Client: My target is a carbonic anhydrase from Streptomyces tauricus: MPERLPLVLVCADPRVEPAGFLGIGTGEAGVLRNTGGWMDGRVIEDIVYLAVRLGVRTDVAIVHHTQCGTGLLADPAFCRSFADRTRGDDAERAVTDPAATVRRDVEKLLADPLMTSEVLASVSGYVLRLGTGLVETAAEPVAPASR

My starting minibinder is: SPDRPRALNNPPDDLAVGDRVEVTAHLIDGEKLPLRAVVVERSPEAAVVRILPEDRPKVAGKIVIHMELSDRVRSD

The predicted pose of the binder on its target:
Amino acid sequence: MPERLPLVLVCADPRVEPAGFLGIGTGEAGVLRNTGGWMDGRVIEDIVYLAVRLGVRTDVAIVHHTQCGTGLLADPAFCRSFADRTRGDDAERAVTDPAATVRRDVEKLLADPLMTSEVLASVSGYVLRLGTGLVETAAEPVAPASR
Amino acid sequence: SPDRPRALNNPPDDLAVGDRVEVTAHLIDGEKLPLRAVVVERSPEAAVVRILPEDRPKVAGKIVIHMELSDRVRSD
Repeated sequence: MPERLPLVLVCADPRVEPAGFLGIGTGEAGVLRNTGGWMDGRVIEDIVYLAVRLGVRTDVAIVHHTQCGTGLLADPAFCRSFADRTRGDDAERAVTDPAATVRRDVEKLLADPLMTSEVLASVSGYVLRLGTGLVETAAEPVAPASR
Repeated sequence: SPDRPRALNNPPDDLAVGDRVEVTAHLIDGEKLPLRAVVVERSPEAAVVRILPEDRPKVAGKIVIHMELSDRVRSD
């Protein structure tokens, strides 16, 4: 079986540091960051690129965190304040309930046809509690269906 | 890095620095491993453990997402 590369998707928030809360040393995992730790097509393309370039399957951990600033994207008044500076999908990216949103993102990755068994070994979802640094499982690791 | 101290999920109130524990490490790929560890820091909200050196090879090169207490080590 091909070697496996751990990948962690986290929020860009500087309070979120996977080297710290996961004890990841240099070279031990790939880290992908965006606003909200949100699974989207760009993240999927990055996962495929890394799997193909390195000849590996990936174990992906998606981490959403408490007190995420993207929670403001669920507020229509806030969204109106910069409406002409967005692409119009901002409310969907709001991490207001990180257990629910990270489960949705796990399902999004599993459903994508690019996530074949040669690319994705497993995906799991977690909530990071900012006050304590504790990590709770919201979606247990699961392999994609054979396709 | 297996030698880095790590937070323990849901530590019992009476767990103290120096206590030896067995933990279940939850790895990124879904593997669950029993490891022996020692409490190195304690506050009301958190306990931090370090995996005992003899068990560190079990998780070398692997990513531990979180740990939770599985048993307390009884005095020998």

How does it sit?

Consultant: The structures and binding outcomes I describe all come from computation, not measurement. Binder I28, I63 and I65 cover a largely nonpolar target patch that includes P6, I24, A61 and Y126, while binder H66 hydrogen-bonds to target T137. In the binder's opening loop, S1, R4, R6 and N9 hydrogen-bond to the target backbone.

Client: What does G30M+H66Y do?

Consultant: It is predicted to be very harmful. Binder G30 grazed target P141 and H66 bonded to target T137, but the variant has no reliable placement, so I cannot compare contacts or blame either change.

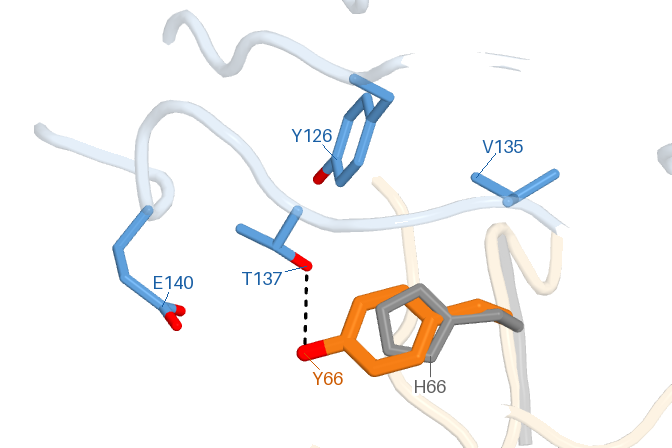
H66Y is shown with the old side chain gray, the new one orange, and target Y126, V135 and T137 blue. In every panel, a dashed line is a polar contact in that particular model; only those that persist from model to model count as bonds in the text.

Client: And I63V+H66R?

Consultant: The modelled interaction gets stronger, making this the template, the design that changes build on. Valine keeps target P6 and I24 but gives up E28 and A29. Arginine trades the bond to target T137 for packing and a backbone hydrogen bond at V135, plus a salt bridge to E136. Its reach and charge may suit that strand, though either change could be responsible.

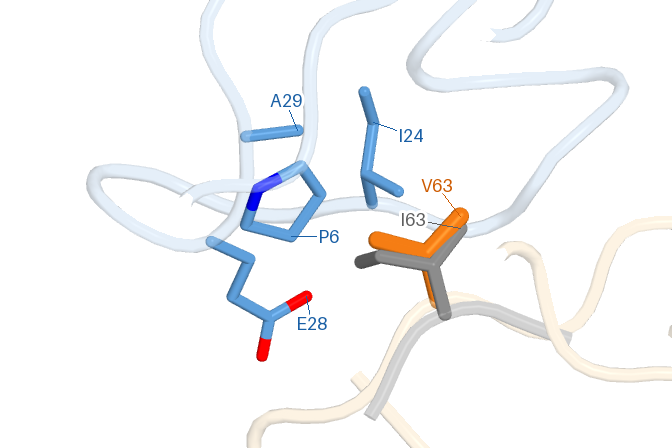
I63V appears beside target P6, I24, E28 and A29.

Client: What about I28V?

Consultant: That comes out behind in the prediction. Isoleucine rested on target P6, D59 and A61. Valine, one carbon smaller, loses P6, which suggests that this nonpolar contact matters.

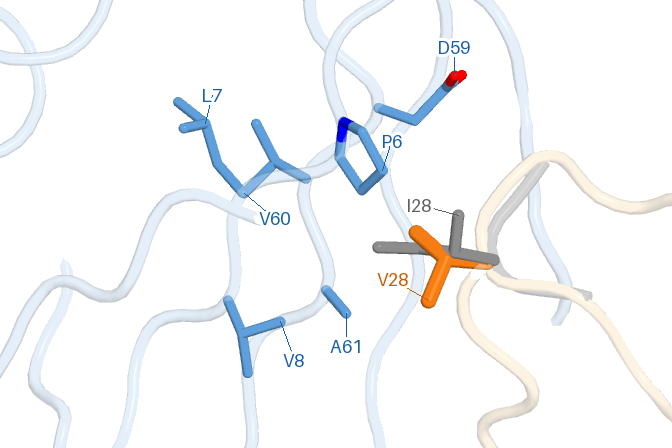
I28V is drawn with target P6, D59 and A61.

Client: How does I65M fare?

Consultant: It is predicted to improve binding and joins the template. Methionine keeps target Y126 and adds L22 and A61. Its flexible chain probably fills the patch better, outweighing the loss of the links from binder N9 and R66 to target E136.

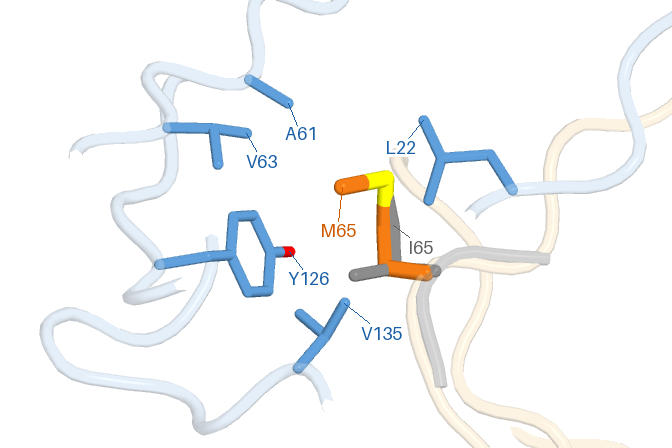
I65M sits among target L22, A61 and Y126.

Client: What happens with G61R+M65F?

Consultant: The modelled interaction gets much weaker. Binder position 61 only brushes target E28 with either residue, while phenylalanine keeps methionine's partners and adds target V135. These contacts do not explain the drop.

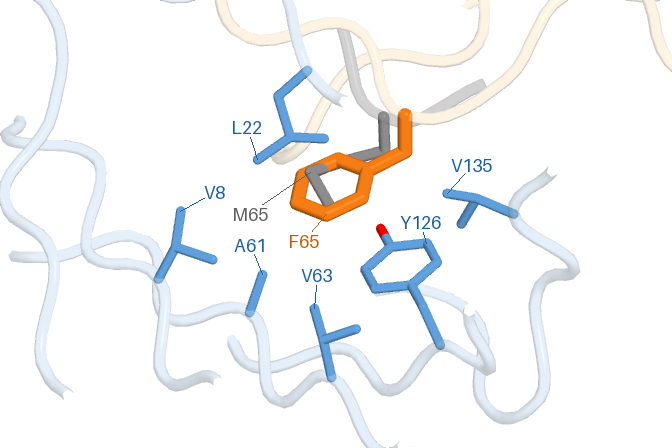
M65F is shown with target L22, A61, Y126 and V135.

Client: And V63G+M65I?

Consultant: This round is expected to hurt badly. Glycine has no side chain to replace valine's packing against target P6 and I24, and isoleucine exchanges target A61 for V135. Both may loosen the nonpolar fit.

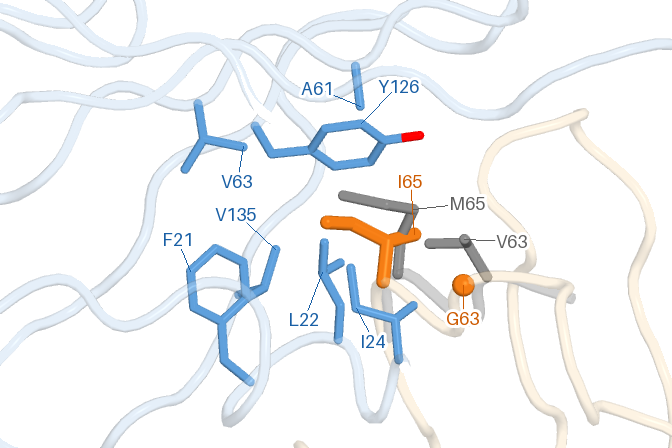
V63G+M65I appears with target L22, I24, A61 and Y126.

Client: What does I28T+D29S give?

Consultant: It is predicted to impair binding. Threonine loses the packing on target P6, D59 and A61, making a backbone hydrogen bond to target S122 instead. Serine removes a negative charge near target D59. The lost packing looks the likelier cause, but this round cannot separate them.

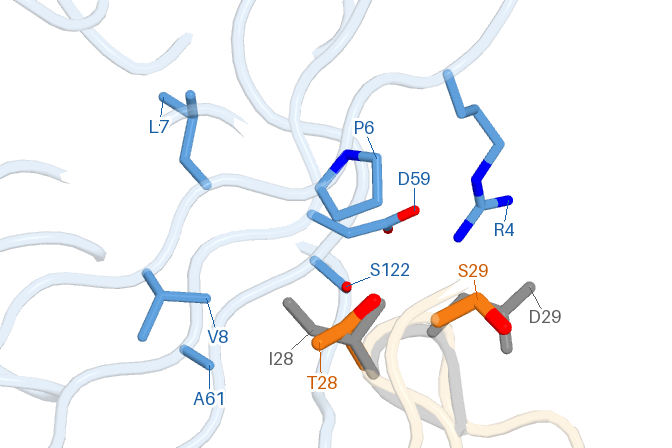
I28T+D29S is drawn near target P6, D59, A61 and S122.

Client: How about A7I+L8M?

Consultant: The pair is predicted to be harmless, without earning a place in the template. Binder position 7 adds target G133 to its contact with L134, while position 8 still only skims L134.

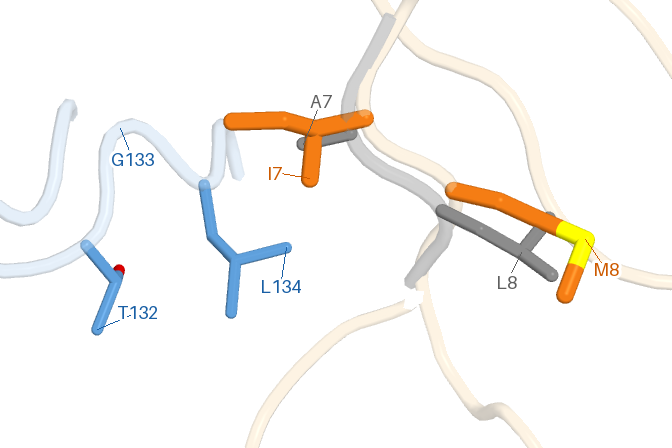
A7I+L8M lies alongside target T132, G133 and L134.

Client: And D29S alone?

Consultant: It comes out level in the prediction, so binder D29 stays. Serine only grazes target D59 and its neighbours, and any repulsion between the two aspartates seems to cost little. That points to I28T as the harmful half of the earlier pair.

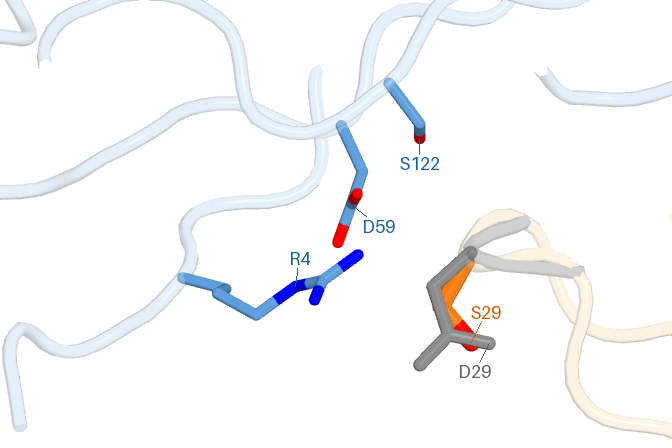
D29S is shown near target R4, D59 and S122.

Client: What about R6I+I28F?

Consultant: That falls far behind in the prediction. Binder R6 bonded to the backbone of target F21 and L22, whereas isoleucine makes no lasting contact. Phenylalanine keeps target P6 and D59 but loses A61. Either loss could matter.

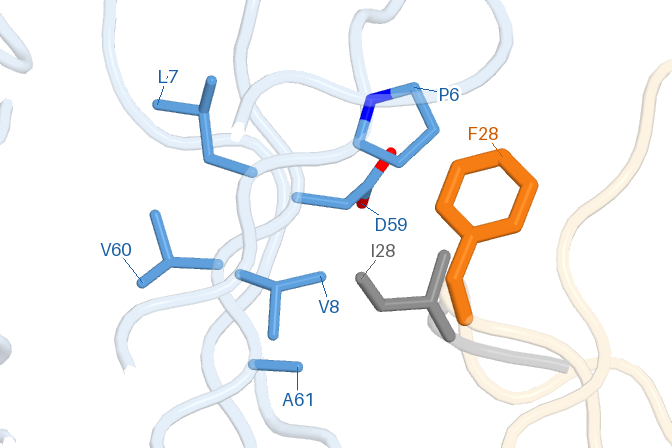
I28F appears with target P6, D59 and A61.

Client: How does I28W do?

Consultant: It is predicted to impair binding severely. Tryptophan gains a hydrogen bond to target D59 but, like phenylalanine, misses A61. A bulky ring probably cannot settle where isoleucine does.

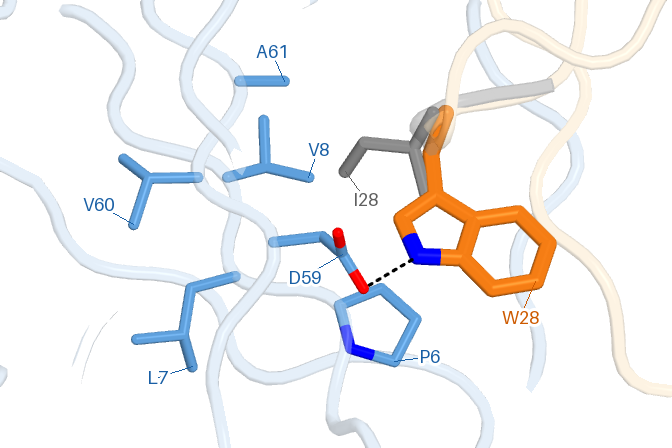
I28W is drawn against target P6, D59 and A61.

Client: And R6Y+R66W?

Consultant: The modelled interaction hardly shifts, and the template stands. Tyrosine loses arginine's hold on target F21 and L22. Tryptophan still lies against target V135 but hydrogen-bonds to T137 instead. Either binder R6 is dispensable or the two changes offset each other.

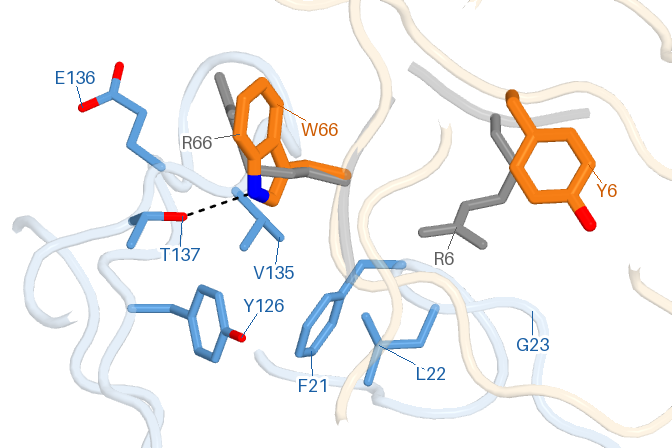
R6Y+R66W is shown with target F21, L22, V135 and T137.

Client: What does I28E do?

Consultant: It is expected to hurt greatly. The variant has no dependable pose, so its contacts are unknown. Plausibly, glutamate both sacrifices isoleucine's nonpolar packing and brings a negative charge up against target D59.

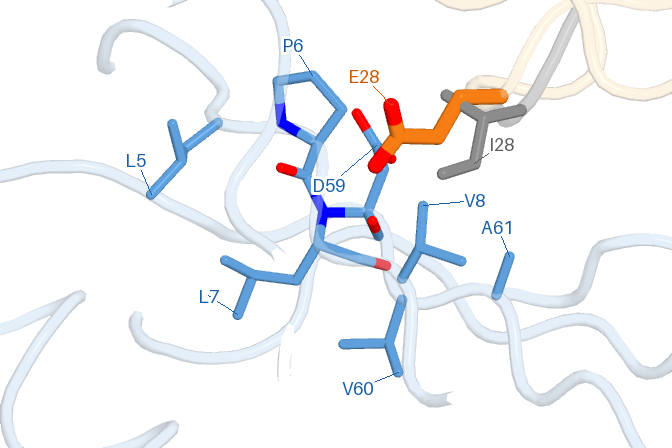
I28E is laid onto the earlier design's pose, near target P6, D59 and A61.

Client: How about A7P+L69F?

Consultant: This is predicted to be helpful, and both changes enter the template. Alanine touched target L134, while proline also meets G133 and may stiffen the loop. Binder position 69 has no persistent target contact before or after. Binder N9 and R66 regain their links to target E136, but neither change can take sole credit.

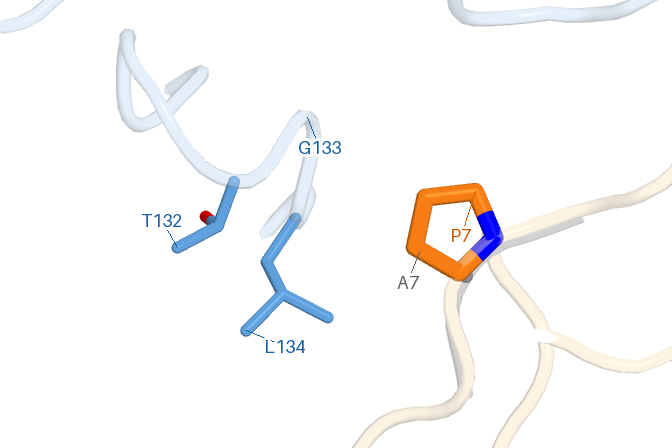
A7P sits beside target T132, G133 and L134.

Client: And E45D?

Consultant: Predicted binding stays about the same, so the template keeps E45. Glutamate had no regular partner, and aspartate merely brushes target T132.

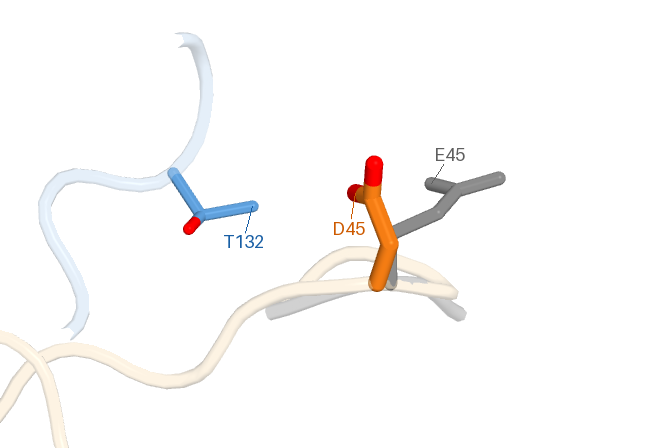
E45D is shown with target T132.

Client: What about D76N?

Consultant: It is expected neither to help nor to hurt, and is not kept. Neither residue holds a contact with the target. Binder R4 loses its bond to the backbone of target A19 at no evident cost.

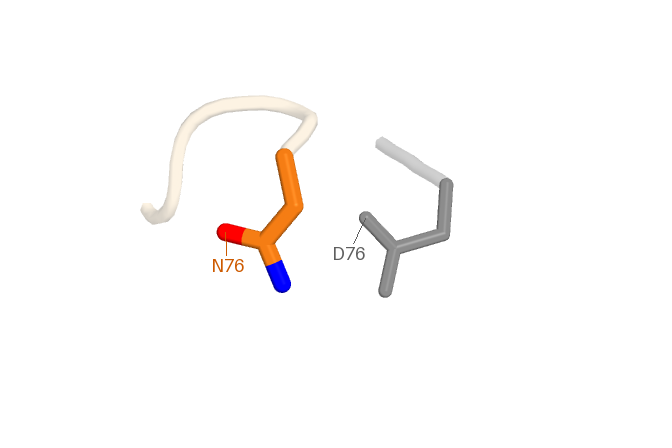
D76N is shown with the old binder laid onto the new pose and no target residue close enough to draw.

Client: Which design is best overall?

Consultant: The one carrying A7P+I63V+I65M+H66R+L69F, which has a confidently modelled interface and comes out far ahead of the start in the prediction: SPDRPRPLNNPPDDLAVGDRVEVTAHLIDGEKLPLRAVVVERSPEAAVVRILPEDRPKVAGKVVMRMEFSDRVRSD

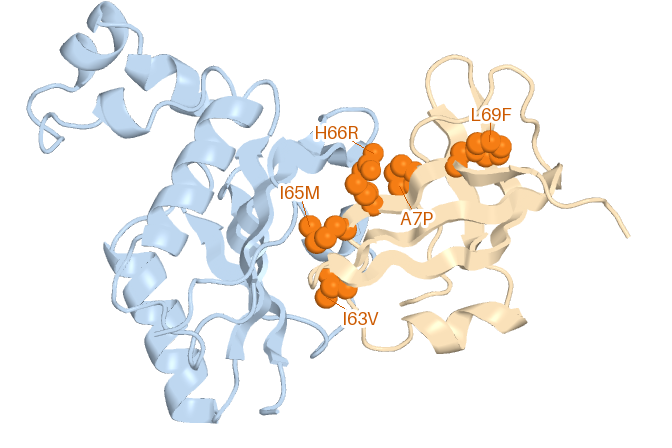
The final complex shows the target in pale blue, the binder in pale orange, and side chains that differ from the start as orange spheres.

Client: So what does this target want from a binder?

Consultant: The predictions favor medium-sized nonpolar side chains on its hydrophobic patch. The clearest cases are isoleucine at binder position 28, against target P6, D59 and A61, and methionine at binder position 65, spanning target L22, A61 and Y126. With support only from paired changes, they also favor binder V63 on target P6 and I24, binder R66 at target V135 and E136, and binder P7 on target G133 and L134. Binder R4, R6 and N9 add hydrogen bonds to the target backbone, though their individual worth is unclear.

The predictions argue against smaller, polar, charged or aromatic residues at binder position 28. Glycine at 63 and phenylalanine at 65 are suspect too, though each appears only in a pair. Close nonpolar fit seems to count for more than added bulk or an extra hydrogen bond.